# Designing a minibinder for a Bacteroidota polyketide cyclase family protein

The surface covered by the binder is a helix rich in phenylalanine and leucine, together with neighboring strands and loops. Its oily side chains are bordered by lysines and a histidine. It belongs to a Bacteroidota protein of the polyketide cyclase / dehydrase and lipid transport family, and the binder is a helical protein of 68 residues.

Target sequence: MENENNVVFTKIEIQATPEQVWNVLTDWNMLKEWSSSFIGISVSKPVKGEKFVSYFKNPLSSGNIALEHICTEYEEGVKFGWSGDIIGKIKDHHVYSLEPTPSGTTLFKQEDGLHGPHSKFFNFLAEHKMTAMYKRFNKELKIRVESIYLKY

Starting binder sequence: MRLKMIVANFPSDEELRRFIAKYVKENGISLSELEKELVEMSKFNKESAEFVRRLRNIVKKYIKRIER

In silico complex, binder last:
């Protein structure tokens, strides 16, 4: 792919270990209980190089959006990523990643971008419209994880 | 992220038009240059044709308005 840099980058610190964050993130059947955006996948476990479907709530309706992807990364406790066809020869690359901090907490990162010929306009659209949804997901994940693992 | 998610965040042609105007201004290109890019993109994936057609229609309306 030409220009492999993503254009949407978000992060949040979660007061839990990477293993604890990962367990909540990848409990696919429970995603819809706490997430207002990413709510599930079509397989029990993604496999690098294999197709799967992700499900998202439609931000404008009560319906869901089903998106076909190929899993690009699946490293337990570390990262989960996908790519899919967008328009023309453009593909996305969306990655969730977990980085341990020196204090034993997790820096949860979400990044996304469109890659391929003539992608600039579509990256402009994505950057301006998708960042808020990704930040909201990060906050929802933080709240869910900490409600499970962080006691008074 | 798929085109369906981008489309879902643009409920009206008016909002898309504003983003097109902002994009061409910020990037120093013409509406005709953008329209040519959209034509090239449509050659590679027929399944995206609806959104590309919507964008092209918006761009064509702008070109006609400016060229009057």

All structures here are models, so every effect on binding is a prediction, not a measurement. Each trial mutates the baseline, the best binder so far, and is compared with it.

## The aromatic helix face and its borders

Trial 1 combines L3Q, I6V and E26K, and is expected to reduce affinity. In the baseline, these residues of the amino-terminal loop, helix 1 and helix 2 touch target I86, L125 and F124, respectively. The mutations add polarity, shorten a hydrophobic side chain and reverse a charge. The variant cannot be placed reliably on the target, so their separate effects are unknown.

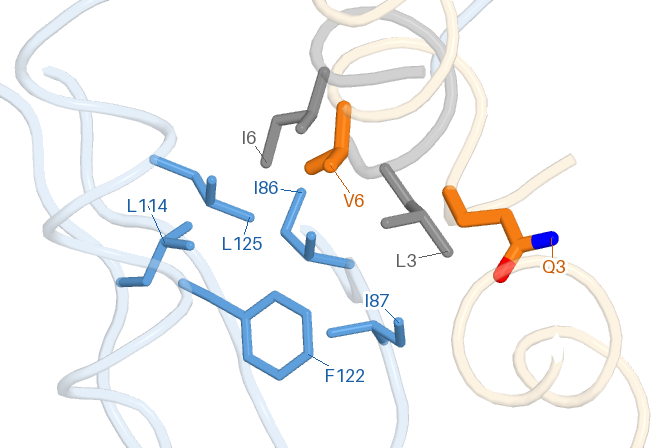
L3Q and I6V near target I86, I87 and L125, with old side chains gray, new ones orange and target residues blue. Only one of the repeated predictions is pictured each time, with dashes for its possible hydrogen bonds; some don't hold up in repeat predictions, and the text doesn't count them.

In trial 2, Y23W and F51L are expected to reduce affinity sharply. Y23, in helix 2, lies against target K120, F121 and F124, while F51, in helix 4, meets target F122. No dependable binding mode emerges. Tryptophan may crowd the first site, or leucine may underfill the second.

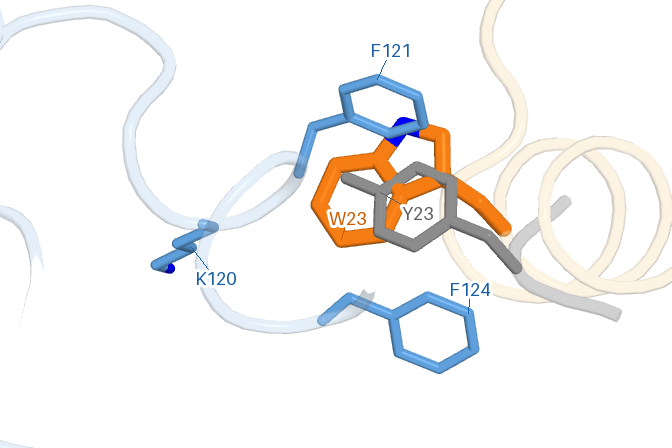
Y23W with target K120, F121 and F124.

Trial 3 introduces F10L, E40G and F44M, which together are expected to reduce affinity. F10, in the loop after helix 1, covers target L125 and K129. In helix 3, E40 grazes target H118, and F44 rests on target G88 and K89. The new complex is uncertain, but losing flat rings and adding a helix-weakening glycine are both plausible costs.

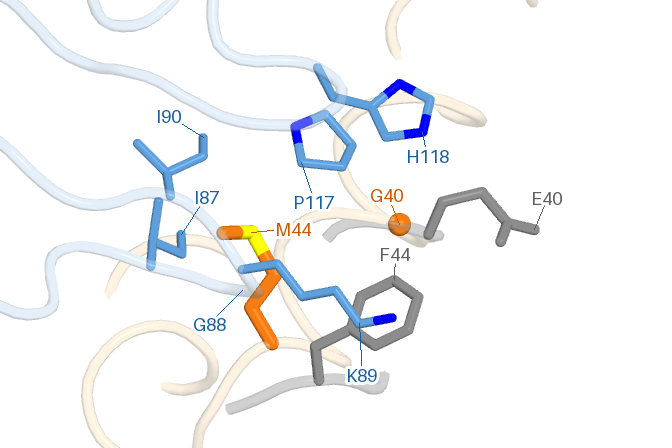
F44M and E40G, overlaid on the earlier pose, near target G88, K89 and H118.

With F10Y and I20T, trial 4 is expected to leave affinity essentially unchanged, and the baseline stays. Y10 preserves the ring contacts and adds a hydrogen bond to the backbone of target L125. T20, in helix 2, still reaches target F121. Binder L16 gains contact with target L125 as I6 and F19 lose it, so gains and losses may cancel.

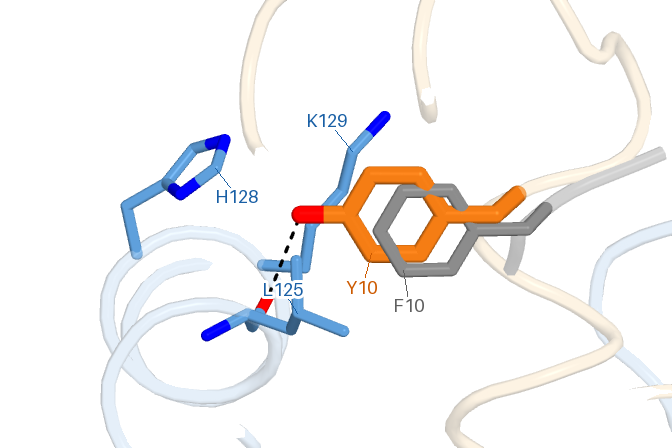
F10Y with target L125, H128 and K129.

Trial 5 tests L38Q alone and is expected to reduce affinity greatly. L38 projects from helix 3 onto target F122, and with glutamine there the model finds no convincing arrangement. A polar amide probably makes a poor partner for this ring, though it could also disturb the binder's own fold.

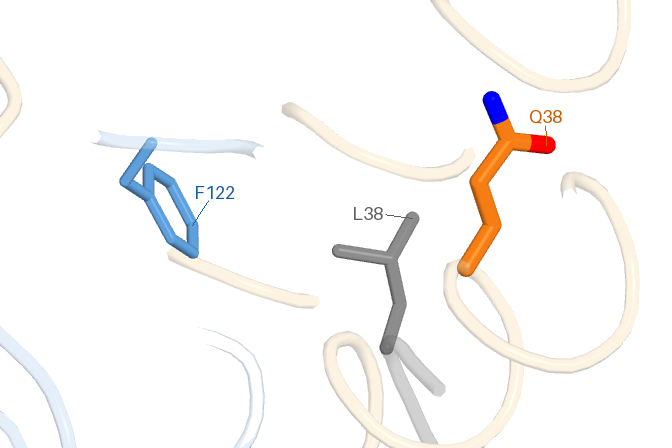
L38Q beside target F122.

The mutations of trial 6, F19Y, I20R and E37Q, are expected to reduce affinity substantially. F19, in helix 2, spans target F124, L125, H128 and K129, and I20 meets target F121. E37, in helix 3, only brushes target H118. The variant's position is unresolved, but a hydroxyl or a charge may be costly to bury against this largely hydrophobic face.

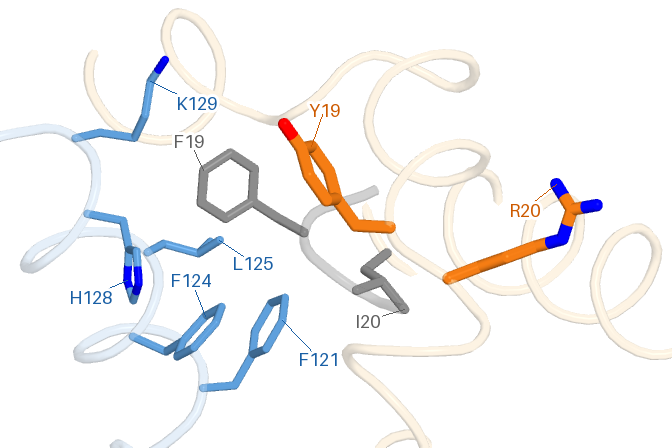
F19Y and I20R, overlaid on the earlier pose, near target F121, F124 and L125.

Trial 7 pairs M41L with L55H and is expected to reduce affinity severely. M41, in helix 3, contacts target H118 and F122, while L55, in helix 4, contacts target F121 and F122. Histidine brings polarity to an oily cluster, making it a reasonable suspect, but without a trustworthy complex the leucine cannot be excluded.

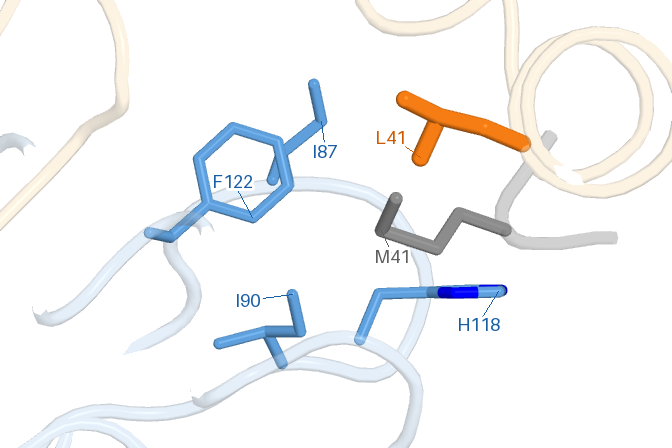
M41L with target I87, I90, H118 and F122.

In trial 8, A8R, P11E and Y23A are expected to reduce affinity by a wide margin. Binder A8 and P11 sit against the target loop at P59 and L60. Charged residues replace these compact nonpolar ones, while alanine removes the ring at position 23. Any of these could explain why the binder no longer has a well-defined placement.

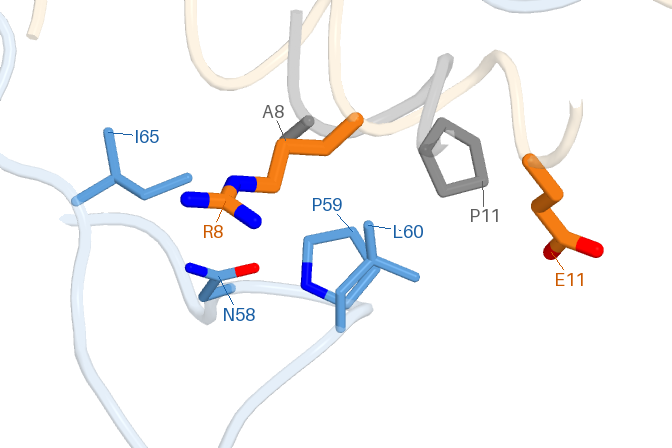
A8R and P11E near target N58, P59, L60 and I65.

Trial 9, with Y23L and V52I, is expected to reduce affinity markedly. Leucine lacks the broad ring that meets target F121 and F124, and isoleucine adds bulk where helix 4 touches target I87. The complex is again uncertain. Tryptophan, alanine and leucine at position 23 all accompany large predicted losses, suggesting a preference for tyrosine, although none is tested alone.

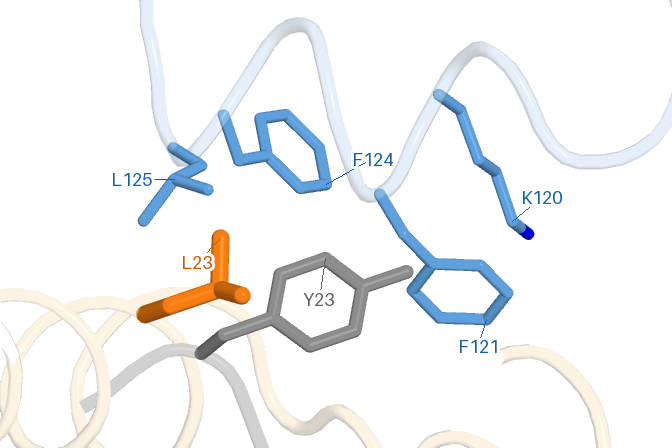
Y23L with target K120, F121, F124 and L125.

## The amino-terminal loop and first helix

Trial 10 brings together M1T, N9M and F44Q, and affinity is expected to stay about level, so the baseline is retained. T1 touches target D85, giving up methionine's hydrogen bond to the backbone of target D92 and its contacts around L114 and M130. In helix 1, M9 keeps asparagine's backbone hydrogen bond with target K129 and also reaches target P59 and M130. Q44 retains target G88 but loses K89. The wider reach of M9 may offset these losses.

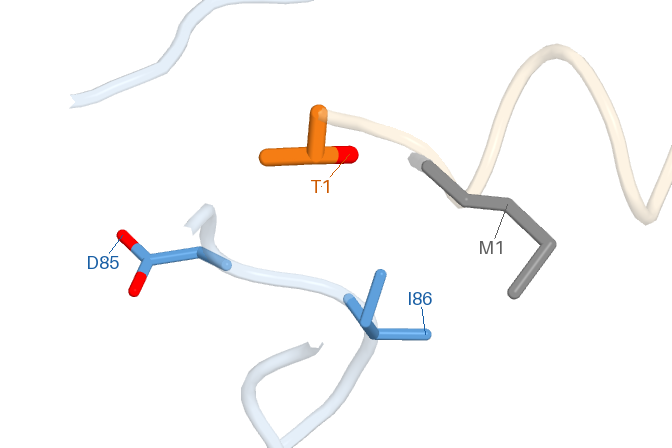
M1T near target D85 and I86, with the old binder overlaid on the new pose.

In trial 11, L3Q and N9M are expected to enhance affinity, and both enter the baseline. Position 3 shifts from target I86 to I87, and binder I6 gains contact with both, while K4 leaves target I65 and L67. M9 keeps the contact and backbone hydrogen bond with target K129. Methionine may suit the hydrocarbon part of that lysine, but neither mutation is isolated. L3Q also appears in trial 1, a reminder that a combination's result need not apply to each member.

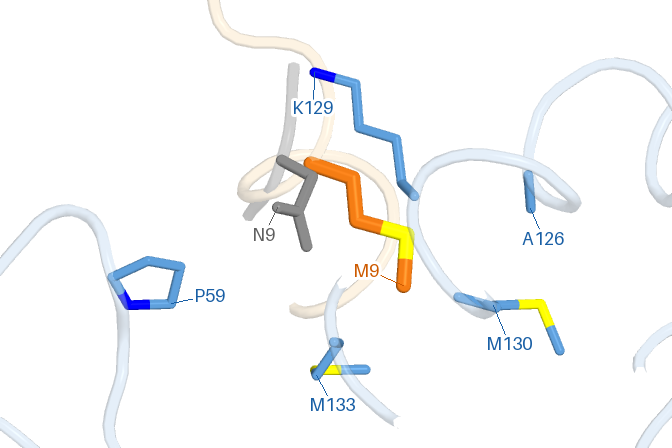
N9M with target P59, A126, K129 and M130.

## The helices around target H118 and F124

Trial 12 makes the single mutation M41V, which is expected to enhance affinity and is carried forward. Valine keeps methionine's contacts with target H118 and F122 but no longer reaches I90. Elsewhere, binder E40 meets target H118, M9 meets M130 and F19 meets F124, while a few other contacts lapse. The shorter side chain may let helix 3 settle more comfortably against the target.

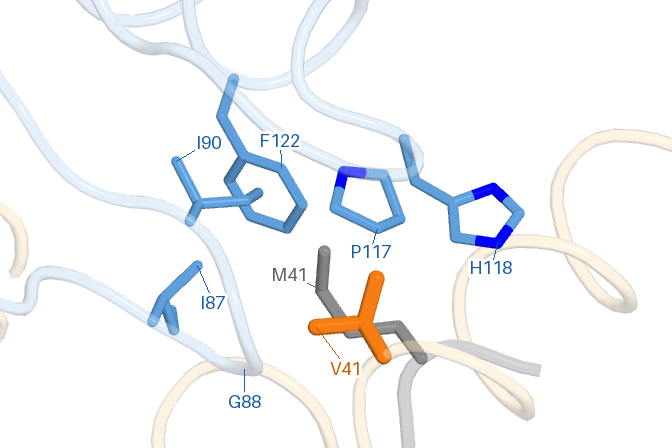
M41V with target I87, I90, H118 and F122.

F19L, E37Q and V52A, tested in trial 13, are expected to enhance affinity, and all three join the baseline. L19 still meets target F124 and L125, and Q37 still meets target H118. A52 has only marginal contact with target I87, which binder V41 now reaches. Smaller nonpolar side chains may ease the fit, but these modest contact changes do not identify the source of the gain.

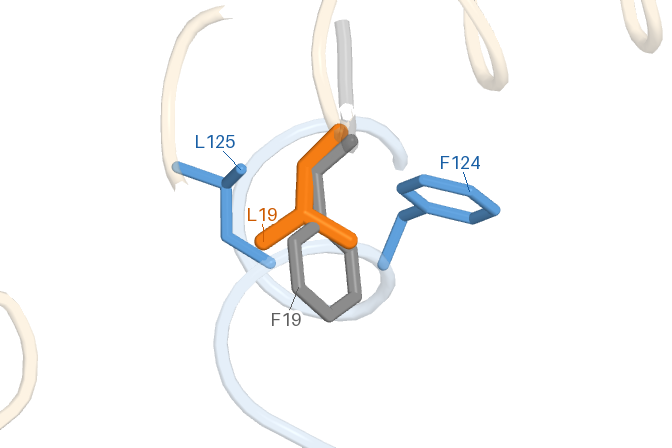
F19L with target F124 and L125.

## Along the target helix from K120 to K129

Trial 14 combines F10M and E26K and is expected to reduce affinity strongly. Position 26 only skims target F124 with either charge. M10 retains target L125 and A126, adds F122, and trades contact with K129 for a backbone hydrogen bond. Its neighbor M9 loses both its contact and its hydrogen bond with that lysine, suggesting that the loop has been displaced.

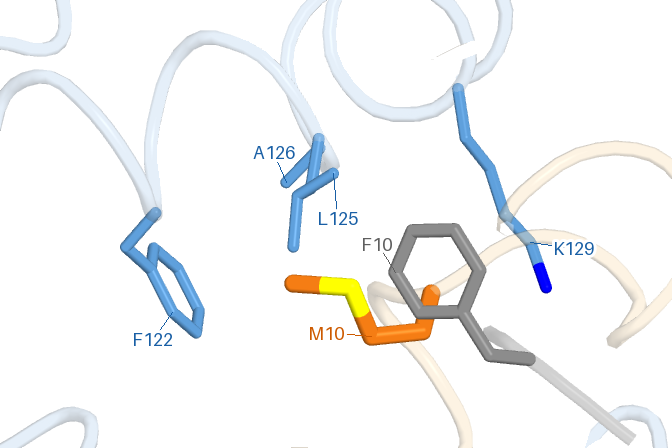
F10M with target F122, L125, A126 and K129.

In trial 15, L55G is expected to reduce affinity drastically. In this baseline, L55 lies against target F122 and L125, whereas glycine makes no lasting contact. Binder F10 and F51 pick up contacts with those residues, but M5 loses target F56 and M9 loses target K129. Glycine probably leaves a cavity and may loosen helix 4.

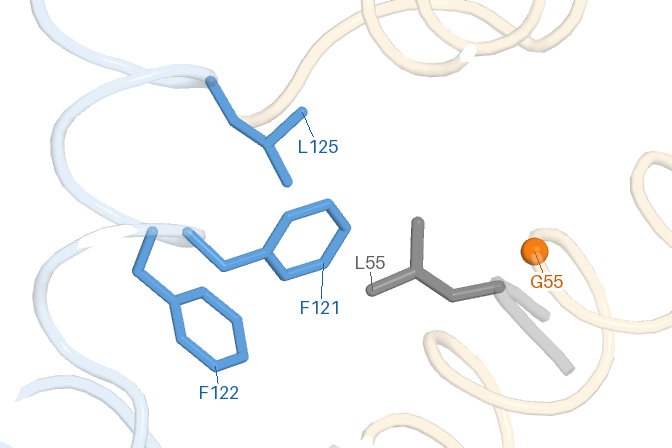
L55G near target F121, F122 and L125.

F10I, the sole mutation in trial 16, is expected to reduce affinity considerably. Where phenylalanine covers target L125, A126 and K129, isoleucine just grazes A126. Binder M5 also loses target F56 and I65. Hydrophobicity alone appears insufficient here, perhaps because a branched side chain cannot match the ring's reach and flat shape.

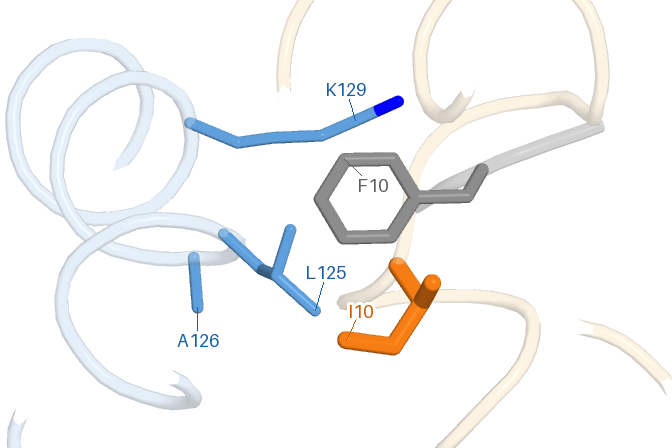
F10I with target L125, A126 and K129.

Trial 17 isolates F10M, which is expected to reduce affinity steeply even without E26K. M10 touches target L125 and A126 and forms a backbone hydrogen bond with K129, yet binder M5 again leaves target F56 and I65. Given the tolerated tyrosine and the predicted losses with leucine, isoleucine and methionine, an aromatic ring here may help position helix 1.

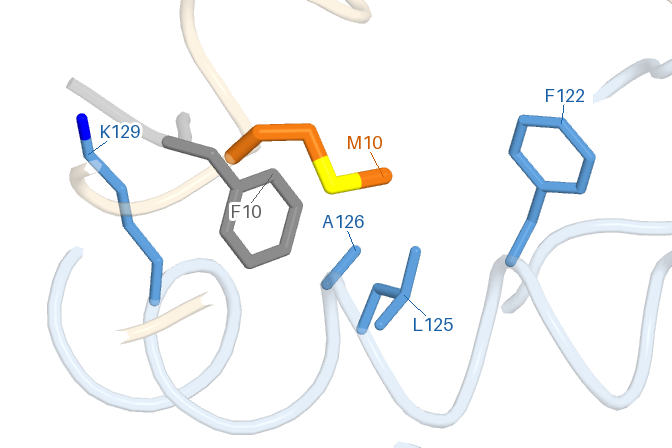
F10M near target L125, A126 and K129, with the old binder overlaid on the new pose.

Trial 18 reverses a charge in helix 2 with K22E and is expected to have little effect on affinity, so the baseline stands. Both side chains touch target F124. This contact probably uses their hydrocarbon stems, leaving the charged tips in water.

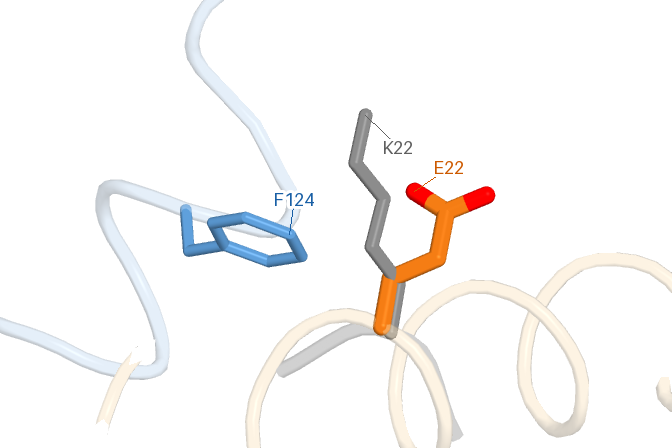
K22E beside target F124.

In trial 19, F10M and N27E are expected to reduce affinity. M10 makes the same contacts as in trial 17, and binder M5 again loses target I65. In helix 2, E27 turns asparagine's hydrogen bond with target K120 into a salt bridge. The predicted loss is smaller than for F10M alone, so the charge pair may compensate in part, but it is not tested with F10 present.

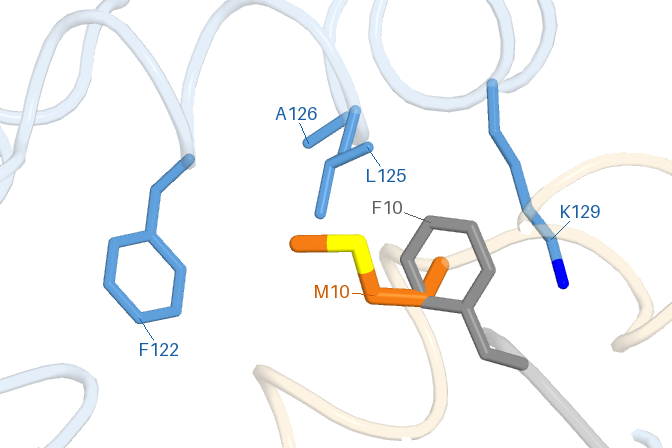
F10M shown with target F122, L125, A126 and K129.

## The interface as a whole

The best design is that of trial 13, carrying L3Q, N9M, F19L, E37Q, M41V and V52A. Its interface is modeled with confidence, and it is expected to bind far better than the starting design.

Final binder sequence: MRQKMIVAMFPSDEELRRLIAKYVKENGISLSELEKQLVEVSKFNKESAEFARRLRNIVKKYIKRIER

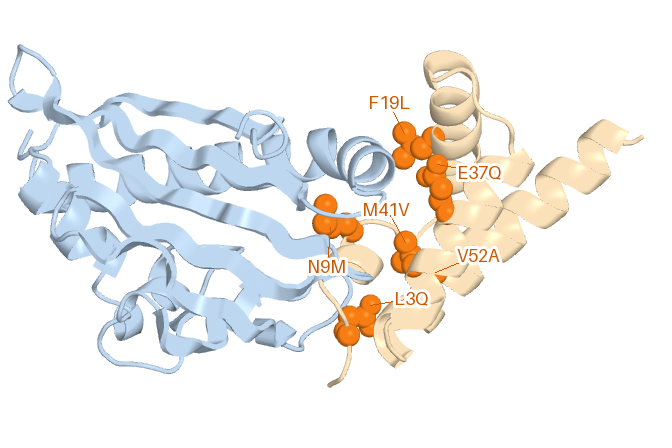
The final complex, with the target pale blue, the binder pale orange and side chains that differ from the start as orange spheres.

The predictions favor close hydrophobic coverage of target F121, F122, F124 and L125. The clearest preferences are for an aromatic ring at binder position 10, leucines at 38 and 55, and compact valine over methionine at 41. Y23 also appears worth keeping, and M9 and L19 fit well, although that evidence comes from combined mutations.

Around this center, binder M5 covers target F56, I65 and L67, and binder A8 and P11 meet target P59 and L60. Polar partners serve the border: binder E15 pairs with target K129, N27 with target K120, and S48 with the backbone of target G88. Position 22 accepts either charge.

The predictions argue against replacing the ring at position 10 with an aliphatic side chain, putting polar groups against the target's central phenylalanines, or emptying position 55. They favor side chains that fit this surface closely, even when those are smaller.